Side-chain replacements in a nanobody against a DUF2442 protein

The target was a DUF2442 domain-containing protein from Pseudomonadota, and the sequence used may represent just one of its domains. The site was a surface of helices and loops, with the aromatic residues and a glycine of one stretch lying alongside a mixture of acidic and basic side chains.

Target sequence: MYPSVKHVVPAEDYTLSIDFDNGERGTLDMKPFLDFGVFQRLKDRAAFNRVRVVFDTVEWDTGIDLDPEFVYRKCRLLNTQQSDAPTHISESAKPA

The binder was a nanobody of 125 residues, numbered sequentially along the chain, as was the target.

Starting nanobody: QVQLQESGGGLVQAGGSLRLSCAASGGTSSIVLMGWFRQAPGKEREFVAASNRLDNYPYYADSVRGRFTISRDNAKNTVYLEMNSLKPEDTAVYYCAATDSLSSRYYSPSRWIFWGQGTQVTVSS

Co-folded model of the target and the binder:
Amino acid sequence: MYPSVKHVVPAEDYTLSIDFDNGERGTLDMKPFLDFGVFQRLKDRAAFNRVRVVFDTVEWDTGIDLDPEFVYRKCRLLNTQQSDAPTHISESAKPA
Amino acid sequence: QVQLQESGGGLVQAGGSLRLSCAASGGTSSIVLMGWFRQAPGKEREFVAASNRLDNYPYYADSVRGRFTISRDNAKNTVYLEMNSLKPEDTAVYYCAATDSLSSRYYSPSRWIFWGQGTQVTVSS
């Protein structure tokens, strides 16, 4: 289950600052995605800036939206822990 | 014009395996999500599996999770569906499909823009 988006702020570098309903905050970098599909329209900075929360995710005025699971999965969460925190989530193991 | 070409269908015994391929050509930068639907006689077309090009994340219908594996070669604009532990209930025409967005409604056929011709998969008991 993925948390819902509660607040979104666009930035000049094609990133979104996102607050989630579970209290987490993060940054979603949209730059890697702008060459594909409907996201190509978001290269226009005025279009990129017209983003809002709709339901549990973000939506641009052009009608472009994102899967909320994708938003949470790709969002780079701001660290709420001090360095060397004793609680460690090691879910980045990858098969070769 | 995006065109999708499927291959790899056929007849296989229950418990067997098949690998489907779908290659996209023409205007492929428009593709974000690419995957498979299937349609058995007398049934509606149903979602099977998909992979998005943005982070290669796989999506599966519950009925195939753990038995089917989707993978993607973005350089070739190709998705593969490895179907293992096949059952007679998997018998259907399998359609490659693609769309230009990544919405939460990817399981609905109406969200998909580009479609292949279909390849028959028949699983005998």

In the starting model, binder Ser29 in CDR1 made a backbone hydrogen bond with target Gly37, while Val32 and the CDR2 loop covered a group of target phenylalanines. CDR3 added backbone hydrogen bonds to target Val38 and Asp67. All structures and outcomes here were computed, not measured, with each effect judged from a predicted interface. Every mutant was made from, and compared with, the best design up to that point, called the parent.

1. With Tyr57→Lys in CDR2, the complex was predicted to form less readily. The tyrosine had rested against target Arg73. The lysine kept that contact and formed a salt bridge with target Glu69, and binder Tyr59 gained a hydrogen bond to target Asp67. However, the replacement also put a positive charge beside Arg73, and that repulsion probably outweighed the gains. The starting design remained the parent.

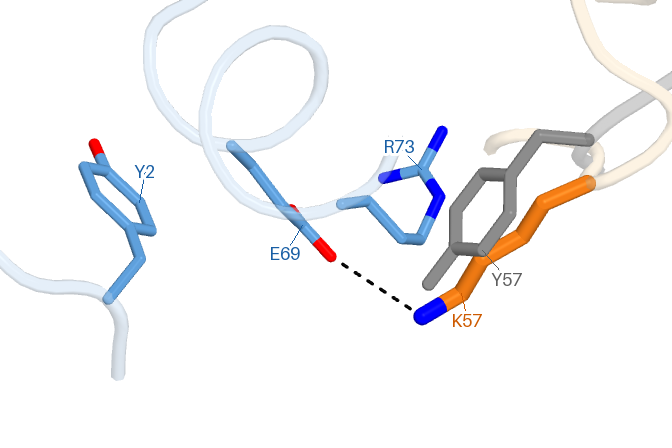
Tyr57→Lys near target Glu69 and Arg73, with the old side chain in gray, the new one in orange and target residues in blue. Only one of the repeated predictions is pictured each time, with dashes for its possible hydrogen bonds; the text counts only contacts that most of the models share.

2. The Ser104→Arg mutant, in CDR3, showed a gain in predicted affinity. Serine had only grazed target Asp67 and Pro68. Arginine lay against Pro68 and reached target Asp56 to form a salt bridge, so its length and its charged tip both seemed to suit this acidic part of the site. This mutant became the parent.

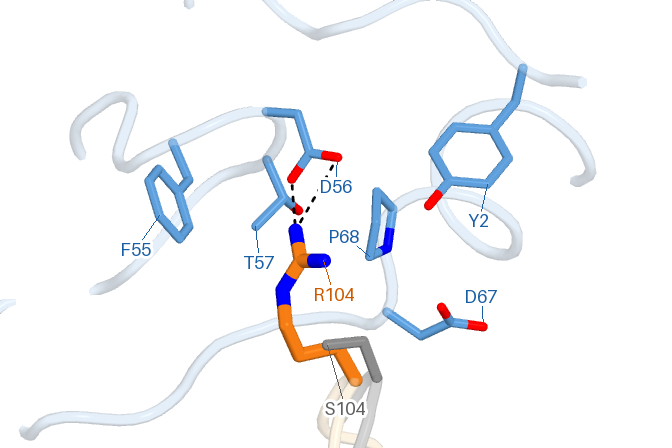
Ser104→Arg with target Asp56, Asp67 and Pro68.

3. The Arg104→Tyr mutant engaged the target less strongly in the model than the parent did. The ring still met target Pro68, but the salt bridge to Asp56 was gone. This suggested that the charge pairing mattered more than simply filling the space. Arg104 was kept.

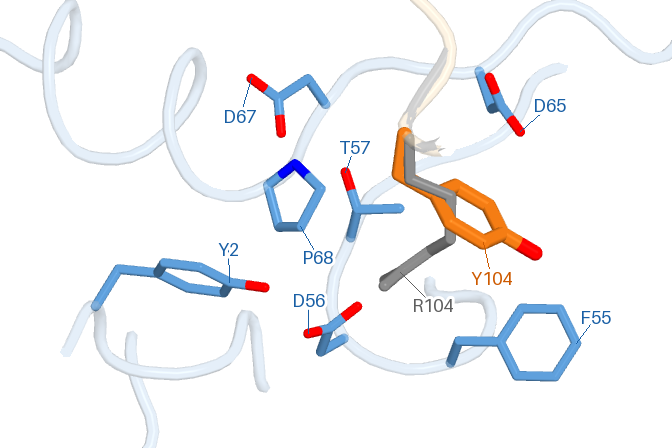
Arg104→Tyr with target Asp56 and Pro68.

4. Arg105→Tyr, at the next CDR3 position, yielded a binder predicted to be tighter. The arginine had made no lasting contact, and the tyrosine only brushed target Phe55. Nearby, binder Leu102 settled against target Asp67, while binder Arg104 lost its contact with Pro68. An aromatic ring is a plausible neighbour for a phenylalanine, but so light a touch hardly accounts for the gain, and a small adjustment of the loop may have contributed. Tyr105 was carried forward.

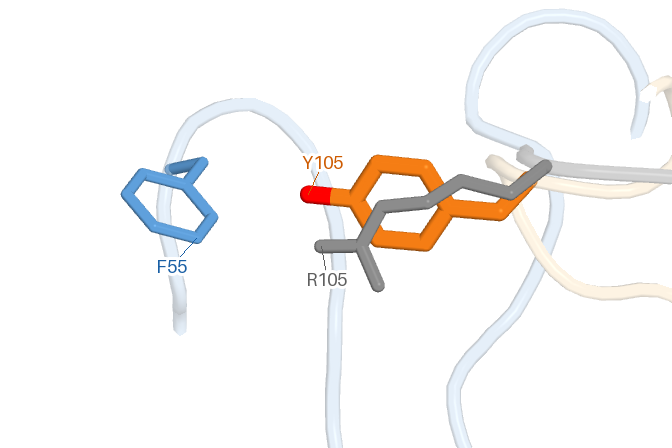
Arg105→Tyr beside target Phe55.

5. After Arg53→Met in CDR2, predicted binding remained comparable. Arginine had lain against target Phe36, and methionine did not hold that contact. Binder Leu54 and Asp55 also came away from target Phe70, but Asp55 gained a salt bridge with target Lys74, and binder Arg104 gained contact with target Phe55. The losses and gains may have roughly cancelled. The parent was unchanged.

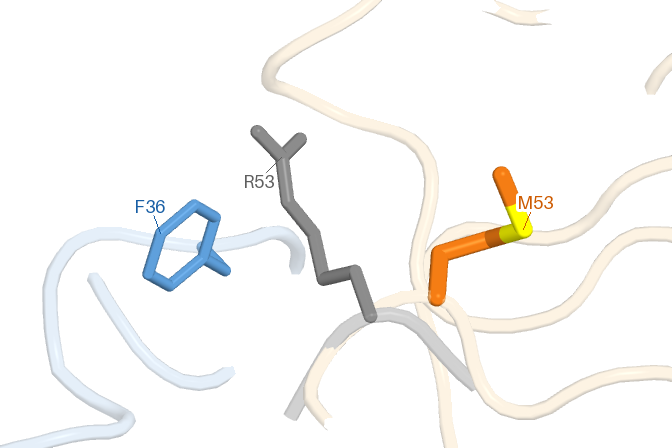
Arg53→Met beside target Phe36.

6. Where Asp55→Leu was made in CDR2, predicted affinity fell sharply. The aspartate had touched target Phe70 and Lys74 and formed a salt bridge with Arg73. Leucine preserved the packing but could not pair with the arginine. The likely cost was leaving a basic patch of the target with a hydrocarbon in place of its counter-charge. Asp55 stayed.

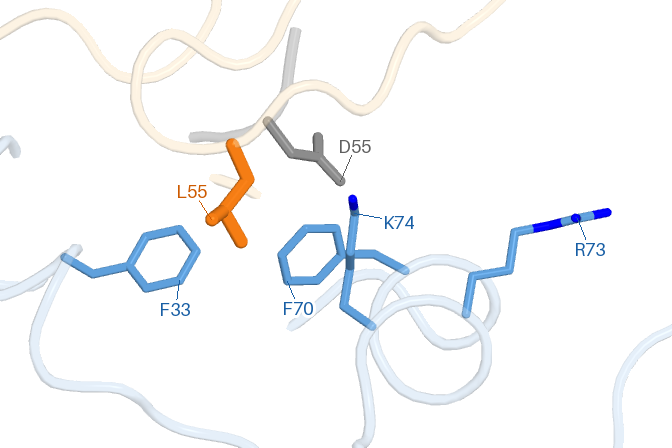
Asp55→Leu with target Phe70, Arg73 and Lys74.

7. With Ser108→Arg and Trp112→Tyr together in CDR3, the complex was predicted to form more readily. Neither position held a contact with the target before or after. Elsewhere, binder Leu54 gained contact with target Phe39 and binder Arg104 returned to Pro68, while binder Leu102 lost its packing against Asp67 and binder Ser103 its hydrogen bond to Asp65. The effect was presumably indirect, perhaps through the shape of the loop, and could not be assigned to either replacement alone. Both went into the new parent.

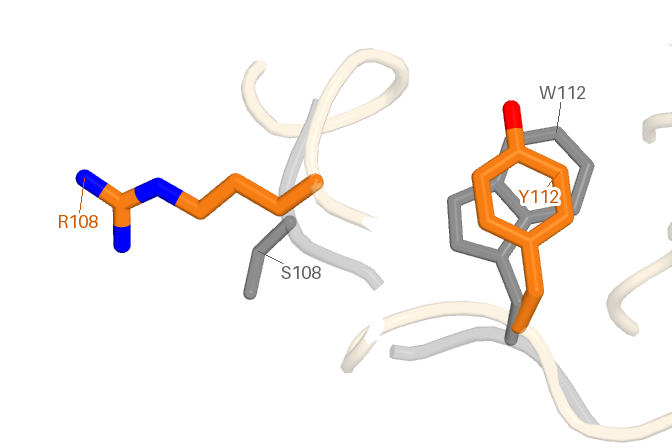
Ser108→Arg and Trp112→Tyr, with no target residue near enough to be drawn.

8. The double mutant Pro58→Leu and Arg111→Lys, in CDR2 and CDR3 respectively, showed a loss in predicted affinity. Both positions stayed clear of the target, and the only change in contacts was that binder Leu102 now met target Phe39. The contacts did not explain the loss, and this mutant alone could not tell which replacement was responsible. Neither was kept.

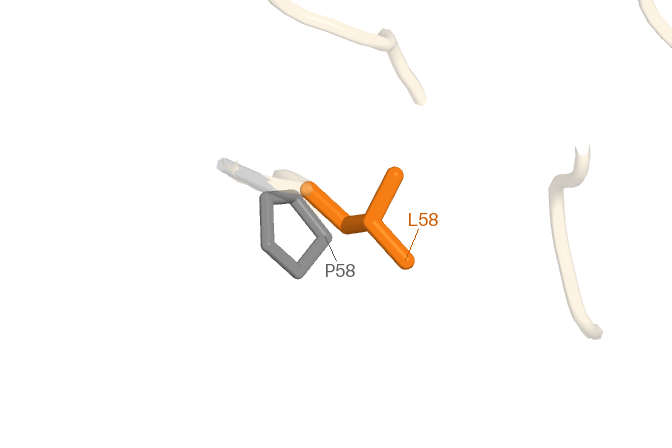
Pro58→Leu, with no target residue close enough to show.

9. The single Arg111→Lys mutant engaged the target about as strongly in the model as the parent did. The replacement preserved the positive charge at a position where neither side chain engaged the target. Its neutrality pointed toward Pro58→Leu as the source of the preceding loss. The parent kept Arg111.

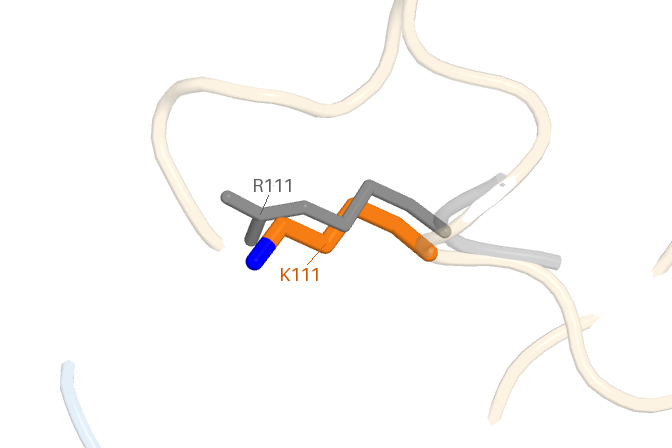
Arg111→Lys, with no target residue within drawing range.

10. Pro58→Leu, combined with Ile113→Leu in CDR3, yielded a binder predicted to be looser. Again, neither position made a persistent contact with the target in either form. Proline restricts the backbone, and Pro58 may have helped to hold the neighbouring CDR2 residues in their binding arrangement, although the contacts offered no direct evidence of this. The pair was dropped.

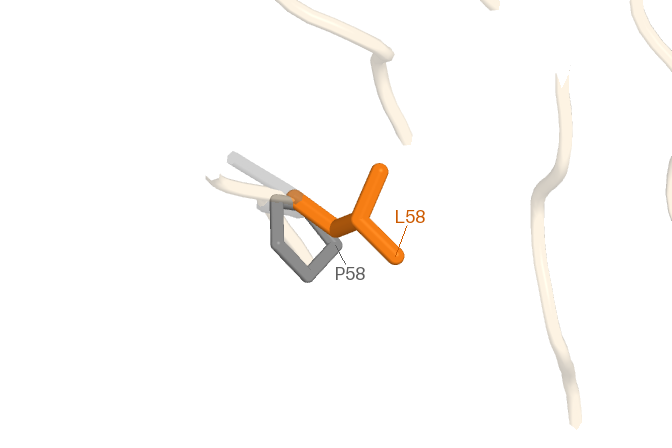
Pro58→Leu, shown without target residues because none lies close enough.

11. After Asp100→Pro in CDR3, predicted binding deteriorated. Like the aspartate, proline sat against target Gly37 and Val38 and kept the backbone hydrogen bond with Val38. Binder Leu102 also gained contact with target Phe39, so the contacts gave no reason for the decline. The ring may have constrained the loop unfavorably, or the aspartate may have helped to organize it. Asp100 was retained.

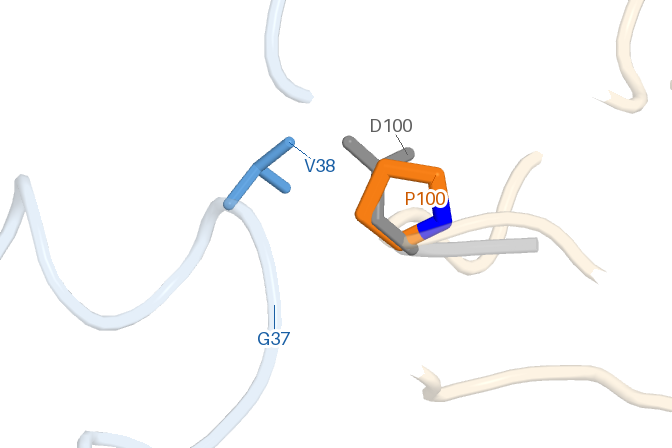
Asp100→Pro against target Gly37 and Val38.

12. Where Tyr106→Phe was made in CDR3, predicted affinity was preserved. Neither ring settled on the target, so the hydroxyl appeared to contribute little. Binder Leu54 lost its contact with target Phe36, without an evident penalty. The parent stood.

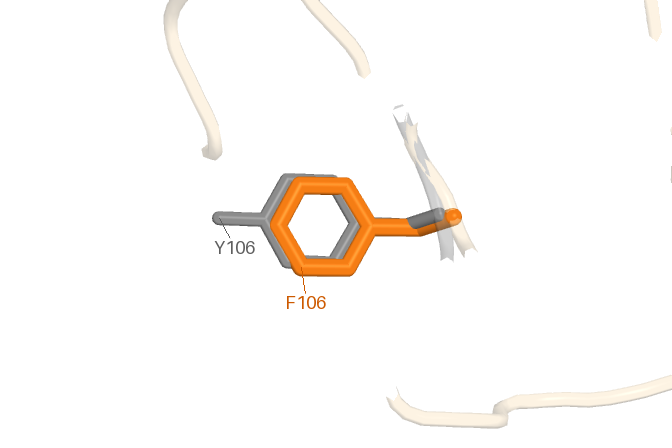
Tyr106→Phe, with no target residue near enough to appear.

13. With Ile113→Leu alone, the complex was predicted to form about as readily as before. Both isomers stayed away from the target, and the replacement was not adopted. Each partner of Pro58→Leu had now proved neutral by itself on the same parent. That made the loss of the proline the most likely cause in both double mutants, though it was never tested singly.

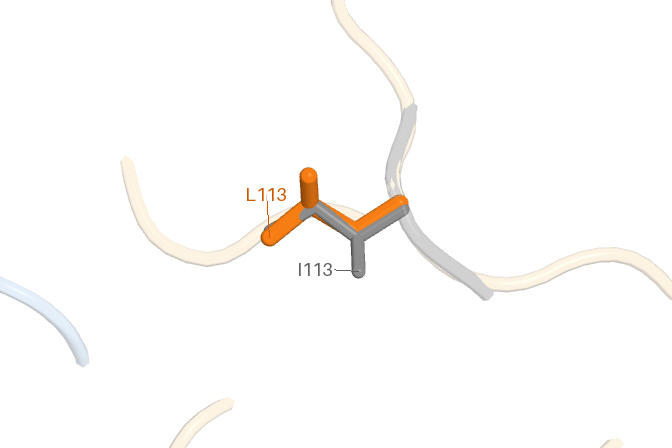
Ile113→Leu, with no target residue close enough to be drawn.

14. Arg104→Tyr, made this time on the parent carrying Tyr105, Arg108 and Tyr112, gave a large loss in predicted affinity. In this background the arginine made a hydrogen bond to target Tyr2, besides pairing with Asp56 and lying against Pro68. Tyrosine kept only the Pro68 contact, and binder Leu54 also drew away from target Phe39. The penalty may have been steeper than in mutant 3 because the arginine now had more polar interactions to lose. Arg104 stayed.

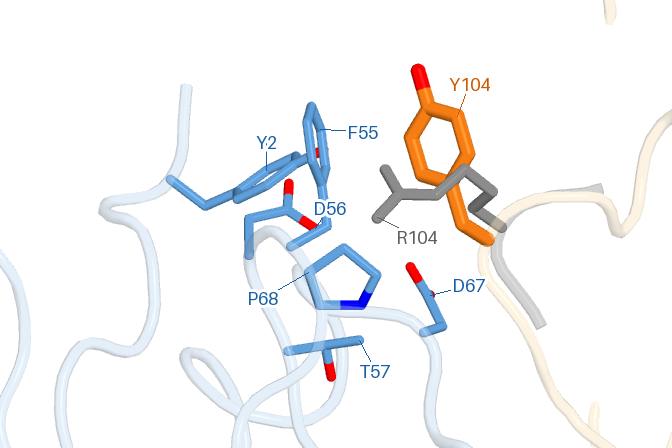
Arg104→Tyr with target Tyr2, Asp56 and Pro68.

15. The Arg53→Leu mutant engaged the target far less strongly in the model than the parent did. Leucine lost the contact with target Phe36, but so had methionine at no net cost, so that alone was an insufficient explanation. Here binder Leu54 left target Phe39, and binder Asp55 left both Phe70 and Lys74, whereas with methionine it had gained a salt bridge to Lys74. New contacts from binder Tyr59 to target Asp67, and from binder Leu102 to target Phe39 and Leu66, did not compensate. A shorter, branched side chain may have seated CDR2 less well than a long, flexible one, although the two mutants had different parents. Arg53 was kept.

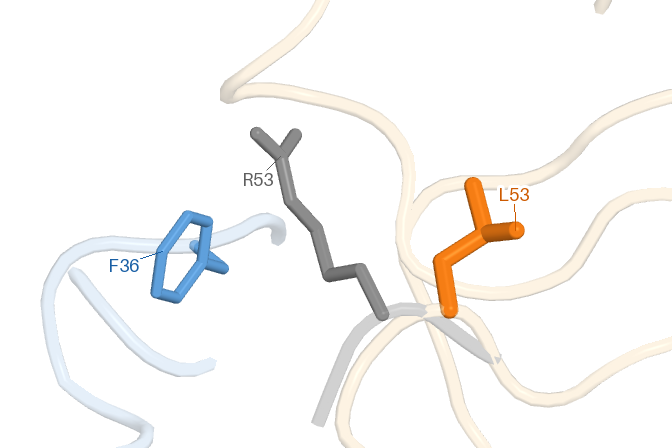
Arg53→Leu beside target Phe36.

16. Ser101→Asp in CDR3 yielded a binder predicted to be equivalent to the parent. Both small side chains rested against target Val38, and the added carboxylate found no charged partner. The position seemed to tolerate the charge without benefiting from it, and Ser101 remained.

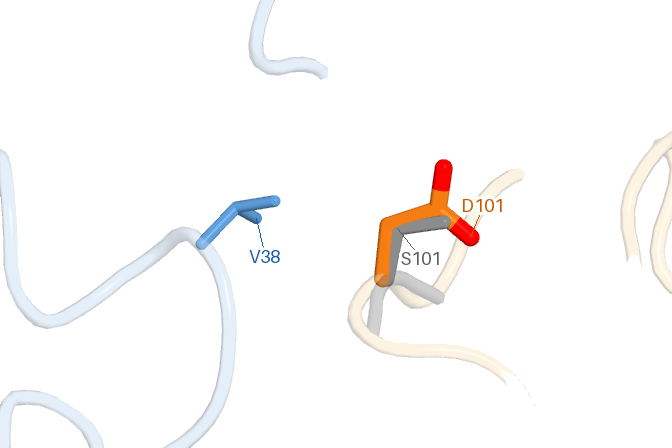
Ser101→Asp against target Val38.

17. After Arg104→Trp, predicted binding deteriorated markedly. The indole lay against target Asp56, Pro68 and Pro95, and binder Tyr105 and Tyr107 picked up contacts with Pro95 and Lys94 near the target's C terminus. Yet the salt bridge to Asp56 and the hydrogen bond to target Tyr2 were both lost. As with tyrosine, aromatic bulk apparently could not substitute for the arginine's polar interactions, and the replacement was not kept.

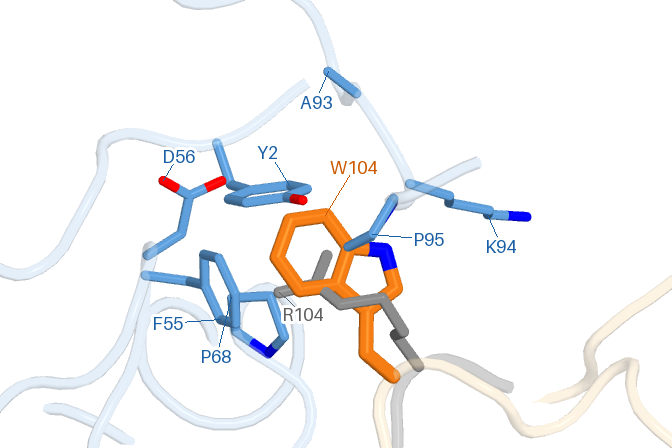
Arg104→Trp with target Tyr2, Asp56, Pro68, Lys94 and Pro95.

The best design overall was mutant 7, carrying Ser104→Arg, Arg105→Tyr, Ser108→Arg and Trp112→Tyr. It was predicted to bind far better than the starting nanobody, and its interface was modelled with confidence.

Final nanobody: QVQLQESGGGLVQAGGSLRLSCAASGGTSSIVLMGWFRQAPGKEREFVAASNRLDNYPYYADSVRGRFTISRDNAKNTVYLEMNSLKPEDTAVYYCAATDSLSRYYYRPSRYIFWGQGTQVTVSS

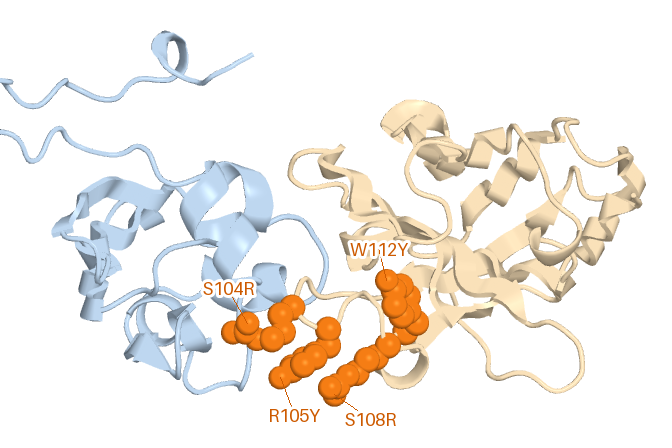
The whole final complex, with the target in pale blue, the binder in pale orange and the side chains that differ from the start as orange spheres.

For this target, the predictions favored complementary charges around an aromatic patch. Binder position 104 did best with arginine, reaching target Asp56 and Tyr2 while lying against Pro68. Position 55 was better served by aspartate, paired with target Arg73, than by leucine, and tyrosine was preferred to lysine at 57, beside the same arginine. In the final model, binder Val32, Leu54 and Leu102 provided hydrophobic cover for target Phe33, Phe36, Phe39 and Phe70, and binder Tyr59 hydrogen-bonded to Arg73. Backbone hydrogen bonds joined binder Ser29, Asp100 and Leu102 to target Gly37, Val38 and Asp67, respectively. Of these supporting positions, only 100 was varied.

The predictions also favored a long, unbranched side chain at binder position 53, tyrosine at 105, the Arg108 and Tyr112 pair, and probably proline at 58, while modest changes at 101, 106, 111 and 113 made little difference. They argued against aromatic rings at 104, leucine at 53 or 55, proline at 100 and a positive charge at 57. Above all, they favored keeping the salt bridges to target Asp56 and Arg73 over trading them for hydrophobic contact.